An exposed β-strand is a chemically awkward thing to recognize. Its backbone offers much the same hydrogen bonds as any other strand, so a binder must tell it apart by the surrounding mix of charged, polar and nonpolar side chains. Here the strand belongs to glutaredoxin 1 from Pseudomonadota, and the binder is a nanobody, numbered straight along its chain. All structures and changes in binding are a computer model's predictions, not measurements.

The target sequence is: MKFRLYTKNNCPYCQAAISLLAENQKEFECYALDKQPKLLTEIKETYKWGTVPIVVEITEGQEKFIGGFTDLKEYLNKGKQLLQG

The starting nanobody is: QVQLVESGGGLVQPGGSLRLSCAASGFISDNTRMGWYRQAPGKQRELVARFDEDGRPIYADSVKGRFTISGDNAKNTVYLQMNSLKPEDTAVYYCNANEEEPGDIEVSRMYWGQGTQVTVSS

Structure prediction before any mutation:
């Protein structure tokens, strides 16, 4: 299980999402698309999501769209509750 | 897909030595920086040793002079030589890799191993 992020440089929420994944010992790959604005537009359309970061979880080749930073934070908190419960 | 596999953990007496290995399965770039972290029961994961951008080793204060990180780029492998082991070194030791790919799409990747247990006890 790992995460894929689509980001831009100089993006505070993108930096926060990367830090959050690192703090939670998650594997991830991050694609910074500053030099590929057409591709970023296509990715936003694909996930129907208008901002960066765009966060996706990948489990055994299956994608789960998570959302942005706030959605990732909530998603990881739900995982902590299940392990504690 | 890249996987990191640690080996070399075990039970050892205080003052003893262990050598941990971490090998990457799959392709990783020359821009990959590998390192070691550890997590003792009830504690947060902490840095043990890594390489900086210039290839110089960086160590946690608690292991300086006792632990040595080294690498073998030809085998995509990093080692941790642990000497003069103490009970407080007991932890699960994790391999970590950070890969950077420059280009029109800048790619950053972070990988973790499954961990190997090191137990230092009489």
């Amino acid at each position: 299980m790992k995460f894929r992020l689509y980001t831009k440089n100089n993006c505070p929420y993108c930096q926060a999402a990367i830090s959050l994944l690192a703090e939670n010992q998650k594997e991830f790959e991050c694609y910074a698309l500053d030099k590929q604005p057409k591709l970023l537009t296509e990715i936003k359309e694909t996930y129907k999501w208008g901002t960066v970061p765009i966060v996706v979880e990948i489990t055994e080749g299956q994608e789960k769209f998570i959302g942005g930073f706030t959605d990732l934070k909530e998603y990881l908190n739900k995982g902590k509750q299940l392990l504690q419960g | 897909q890249v996987q990191l596999v640690e080996s070399g953990g075990g039970l050892v007496q205080p003052g003893g030595s262990l050598r941990l290995s971490c090998a990457a399965s799959g392709f990783i770039s020359d821009n990959t920086r590998m390192g070691w972290y550890r997590q003792a029961p009830g504690k947060q994961r902490e840095l043990v040793a890594r390489f900086d951008e210039d290839g110089r080793p960086i160590y946690a204060d608690s292991v300086k002079g006792r632990f040595t990180i080294s690498g073998d780029n030809a085998k995509n492998t990093v080692y941790l030589q642990m000497n003069s082991l103490k009970p407080e070194d007991t932890a699960v030791y994790y391999c970590n890799a950070n890969e950077e790919e420059p280009g029109d799409i800048e790619v950053s990747r972070m990988y973790w191993g499954q961990g190997t247990q090191v137990t230092v006890s009489s």

The binder's CDR3 loop lies along the target strand, with binder E106, S108 and M110 making backbone hydrogen bonds to target A32, C30 and F28, respectively. Binder framework residues R45 and W112 rest against target Q25. Each trial alters the binder and is compared with the incumbent, the best design so far.

What happens with D30S in CDR1 and S108M in CDR3? The pair scores above the starting design and becomes the incumbent. Binder position 30 has no lasting contact with the target in either form. At 108, methionine keeps the backbone bond to target C30 and reaches target I18 and F28, while binder W112 gains a hydrogen bond to the backbone of target Q25. Covering nonpolar surface that serine leaves open is a plausible benefit, though neither change is tested alone.

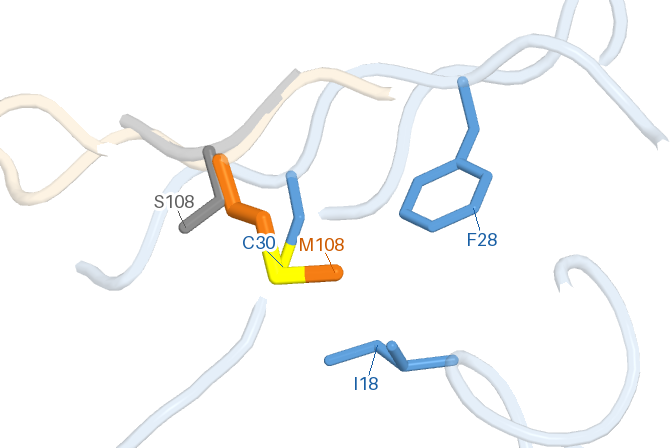
S108M is shown near target I18, F28 and C30, with the old side chain gray, the new one orange and target residues blue. Throughout, dashed lines are the polar contacts of just the one model drawn; the text goes by what most predictions agree on, which may be fewer bonds.

How do D104Y and M110L fare? Together they rank far lower than the incumbent. Binder D104 only grazes target A32, K35 and Q36, whereas tyrosine settles against Q36. Leucine at 110 keeps methionine's contacts with target A22 and F28, backbone bond included. The contacts do not explain so large a drop.

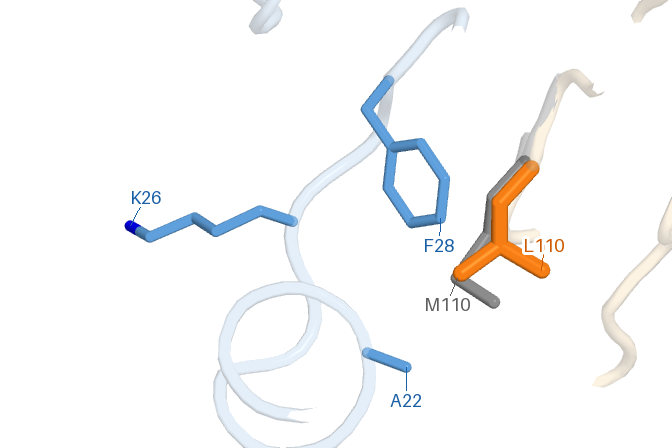
M110L is shown with target A22, K26 and F28.

What comes of I105T with Y111D? This variant scores far below the incumbent, and the model cannot place it reliably. Binder I105 normally nestles against target Y31, L33 and Q36, while Y111 just brushes target E27. Threonine offers less nonpolar surface, and aspartate would bring a negative charge near a glutamate. Either could contribute.

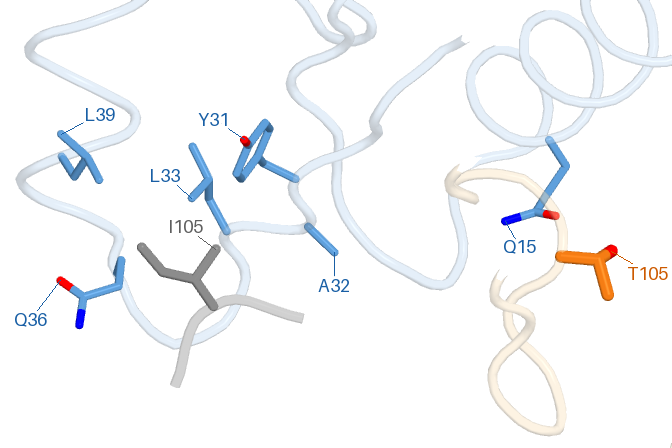
I105T, overlaid on the earlier design's pose, is shown with target Q15, Y31, A32, L33, Q36 and L39.

Where do V107I and M108F leave the design? It ranks higher, and both changes are carried forward. Isoleucine lies against target Y31 as valine does, with one more carbon to offer. Phenylalanine retains the contact with target F28 and the backbone bond to C30, but gives up I18, and binder W112 loses its hydrogen bond to target Q25. A closer fit against the two target rings may outweigh those losses.

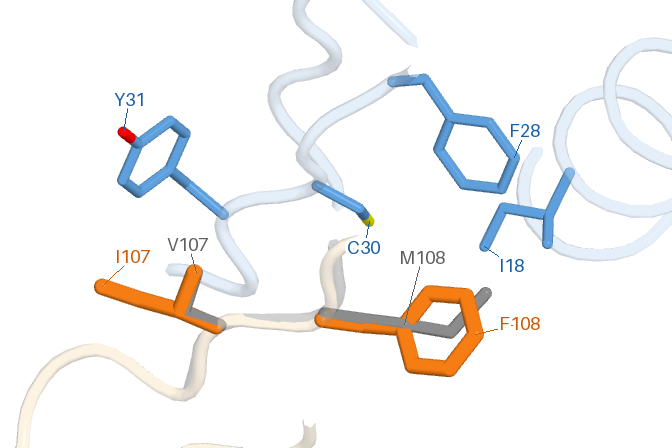
M108F and V107I are shown with target I18, F28, C30 and Y31.

What is the effect of I28L in CDR1 and M110V in CDR3? The result is expected to be a stronger binder and takes over as the incumbent. Neither residue at binder position 28 holds a contact with the target. Valine at 110 no longer reaches target A22 but keeps both its packing and its backbone bond with target F28. Valine favors an extended backbone, which may suit this strand pairing, although a contribution from I28L cannot be excluded.

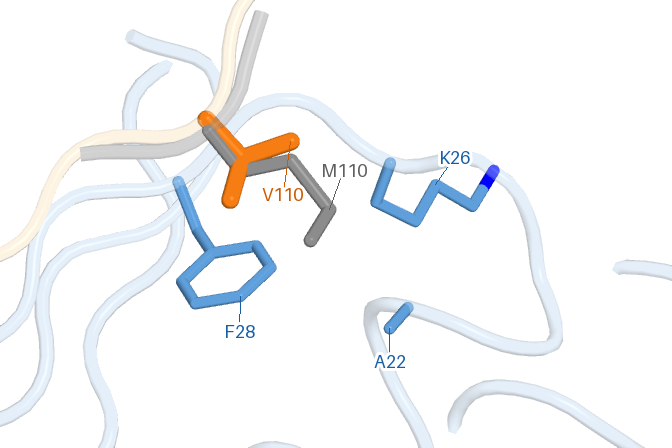
M110V is shown with target A22, K26 and F28.

How does the design respond to D104T and I107M? It scores far below the incumbent. Threonine skims target A32, K35 and Q36 just as aspartate does, methionine still meets target Y31, and binder F108 even gains contact with target C30. Nothing there accounts for the fall, though replacing a β-branched residue with flexible methionine might loosen the binder's strand.

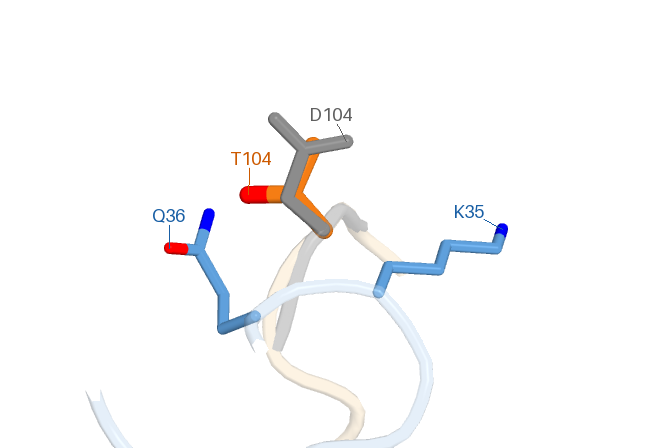
D104T is shown with target K35 and Q36.

What follows from E106H and R109Q? A far weaker binder is expected, and its position on the target is uncertain. In the incumbent, E106 hydrogen-bonds to target N9, and R109 lies along target E29 and forms a salt bridge with it. Glutamine has no charge to sustain that bridge, and histidine may not reproduce glutamate's hydrogen bond. The trial cannot separate the two effects.

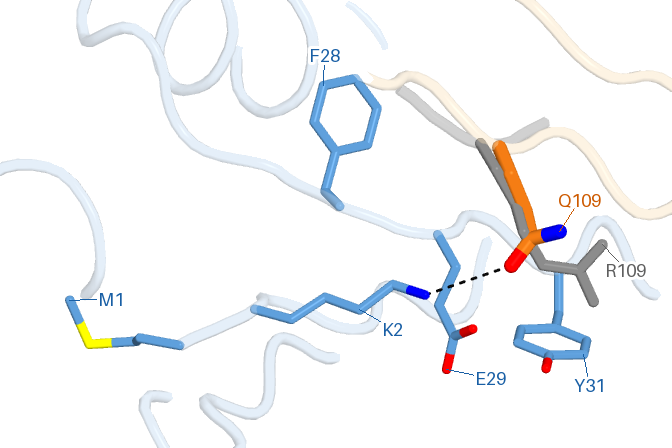
R109Q is shown with target M1, K2, F28, E29 and Y31.

How do I107Y and R109N compare? They rank far lower, with no dependable binding arrangement. Short, neutral asparagine cannot replace arginine's salt bridge to target E29, and tyrosine puts a bulky ring where isoleucine meets target Y31. The charge at binder 109 is a suspect shared with the previous trial, but the ring may also fit poorly.

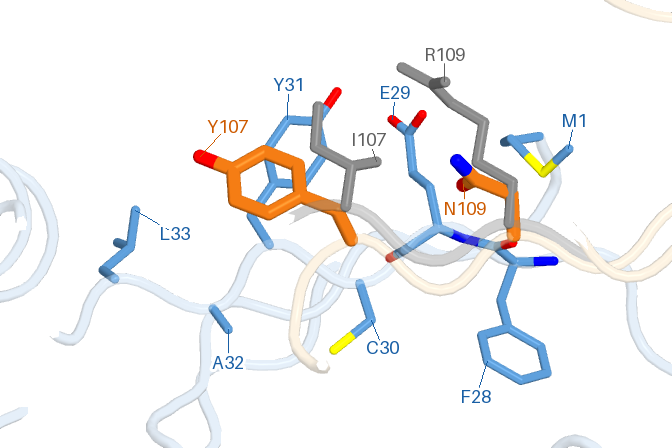
R109N and I107Y, overlaid on the earlier design's pose, are shown with target M1, F28, E29, C30, Y31, A32 and L33.

What does I107M do alongside V110S? The combination scores far below the incumbent, and the model finds no convincing way to seat it. Both changes remove β-branched side chains, which in the incumbent rest on target Y31 and F28. Serine can still make backbone bonds but offers little to an aromatic ring. Since I107M also appears in an earlier large drop, serine cannot be singled out.

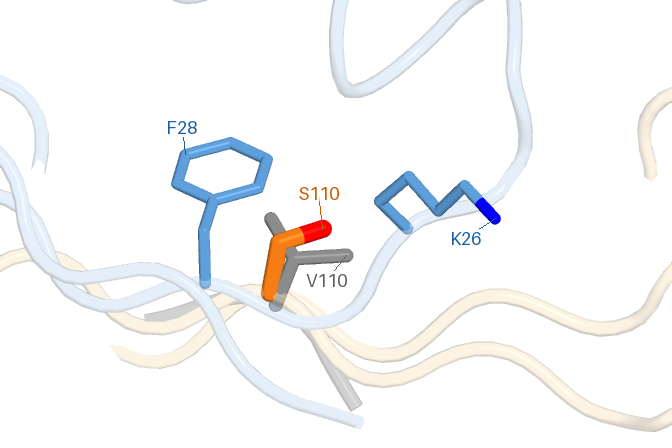
V110S is shown with target K26 and F28.

What about D104Q with F108W? This design ranks lower than the incumbent. Glutamine turns a glancing contact with target Q36 into packing and a hydrogen bond. Tryptophan keeps the contact with target F28 and the backbone bond to C30, and also reaches I18. These additions leave the decline unexplained, and they show that a new contact need not improve a prediction.

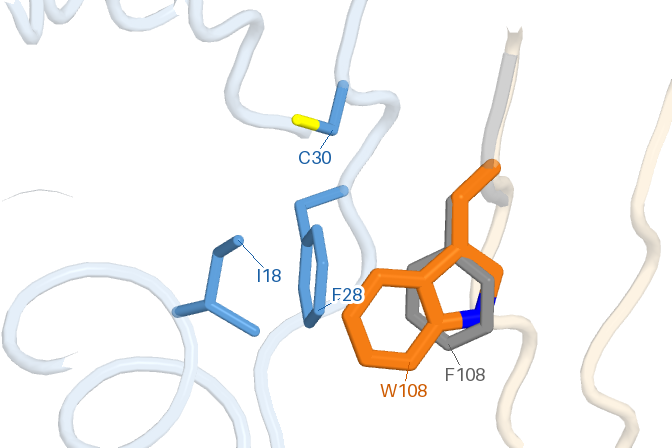
F108W is shown with target I18, F28 and C30.

How does D104Q perform with E106V? The pair is expected to make a weaker binder. This time glutamine leans on target K35. Valine preserves the backbone bond to target A32, but its hydrocarbon side chain cannot make glutamate's hydrogen bond to N9. That loss is a reasonable explanation, although removing the negative charge at binder 104, near a target lysine, may also matter.

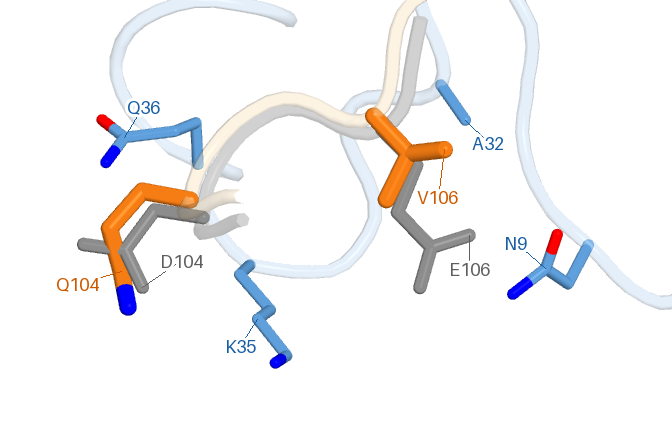
E106V and D104Q are shown with target N9, A32, K35 and Q36.

What results from I105V and R109P? The variant ranks far lower, and its placement cannot be trusted. Valine has less reach for the patch formed by target Y31, L33 and Q36. Proline removes the charge that pairs with target E29, and its ring constrains the backbone in the middle of the binder's strand. Proline seems the harsher change on chemical grounds, but that is an inference.

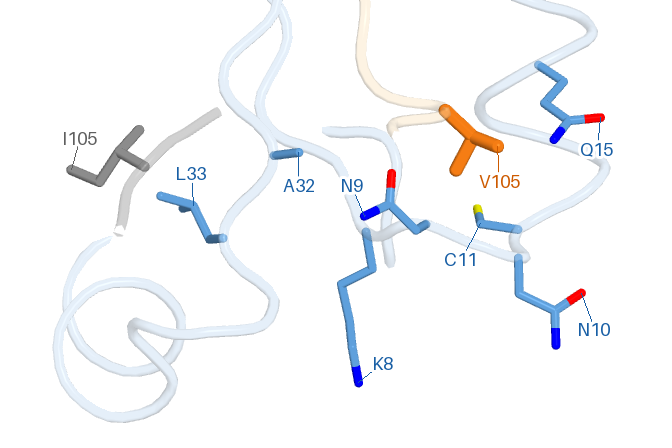
I105V, overlaid on the earlier design's pose, is shown with target K8, N9, N10, C11, Q15, A32 and L33.

What if F108M and V110M bring back both methionines? The design scores below the incumbent. Binder M108 touches target I18, F28 and C30, M110 regains target A22, and both backbone bonds survive. The flexible chains reach more of the target, yet the model prefers phenylalanine with valine, perhaps because they give up less freedom on binding. This supports the idea that the earlier gains owe something to these two positions.

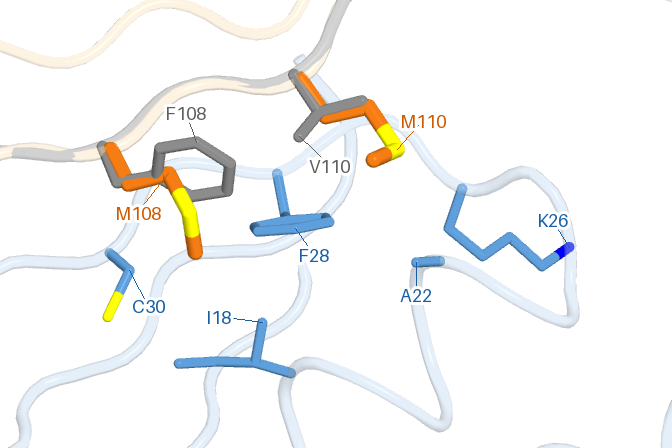
F108M and V110M are shown with target I18, A22, K26, F28 and C30.

Where do I107F and Y111R land? They score far below the incumbent. Phenylalanine spans target E29 and Y31, arginine forms a salt bridge with target E27, and binder F108 picks up target I18 and C30. However, binder W112 loses its packing and backbone hydrogen bond with E27, and binder R109 comes close to the like charge of target K2. The local gains appear to come at the neighbors' expense.

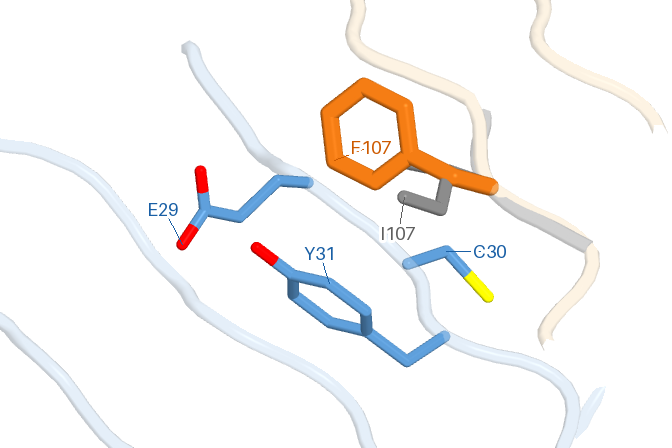
I107F is shown with target E29, C30 and Y31.

What is the outcome of F108Y with V110K? The model expects a far weaker binder. Both backbone bonds remain, but tyrosine loses phenylalanine's packing against target F28. Lysine reaches target A22 and F28, bringing a charge to nonpolar surroundings without gaining a salt bridge. This face of the strand may be a poor home for a hydroxyl, a charge or both.

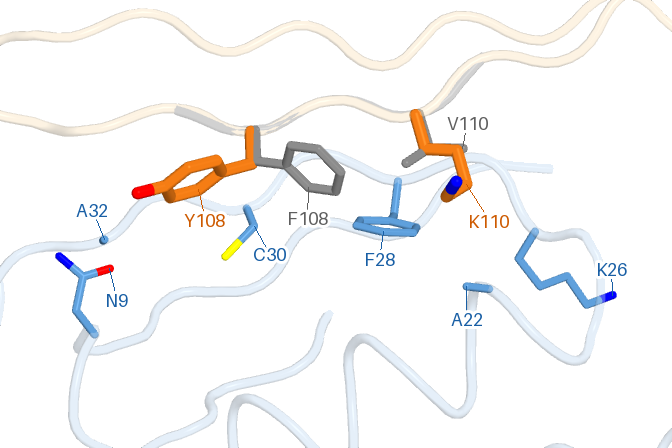
V110K and F108Y are shown with target N9, A22, K26, F28, C30 and A32.

What do I107V and F108I produce? The variant ranks far lower, and the binder shifts on the target. Valine still meets target Y31, as in the starting design. Isoleucine at 108 keeps the backbone bond to target C30 but loses the contact with F28. Being nonpolar and suited to a strand is apparently not enough here, and reach may matter too, though the shorter residue at 107 could share the cost.

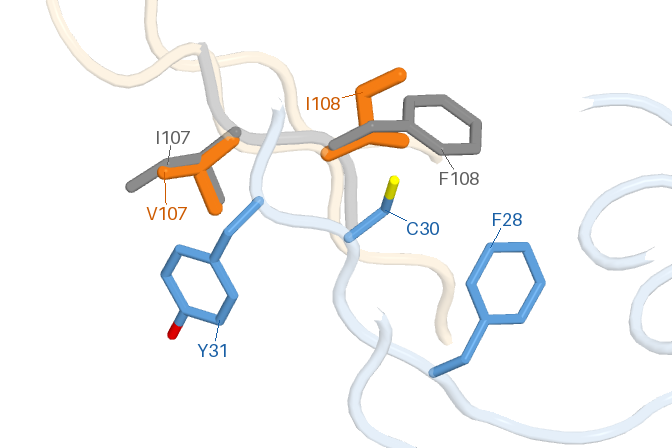
F108I and I107V are shown with target F28, C30 and Y31.

The best design overall comes from the fifth trial and carries I28L, D30S, V107I, S108F and M110V. It scores far above the starting nanobody, and its interface is predicted with confidence.

Its sequence is: QVQLVESGGGLVQPGGSLRLSCAASGFLSSNTRMGWYRQAPGKQRELVARFDEDGRPIYADSVKGRFTISGDNAKNTVYLQMNSLKPEDTAVYYCNANEEEPGDIEIFRVYWGQGTQVTVSS

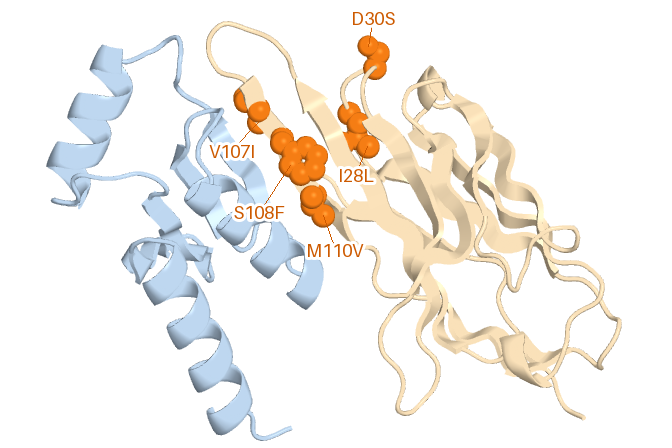
The final complex is shown with the target pale blue, the binder pale orange and the side chains that differ from the start as orange spheres.

The predictions favor a CDR3 that pairs with the target strand, through backbone bonds from binder 106, 108 and 110 to target A32, C30 and F28. On one face, they favor phenylalanine at 108 and compact valine at 110, both against target F28. On the other, they favor isoleucines at 105 and 107 against target Y31, and arginine at 109 opposite target E29. Binder E106 supplies a hydrogen bond to target N9, while framework R45 and W112 cover the end near target Q25 and E27.

The predictions disfavor smaller residues at binder 105, methionine or aromatic rings at 107, polar groups at 108 and 110, and loss of the charge at 109. No replacement of binder D104 or Y111 appears in an improved design either, despite their faint contacts. Because every trial pairs two changes, these preferences are inferred from patterns. Overall, the model favors well-fitting side chains on an intact strand pairing over simply touching more of the target.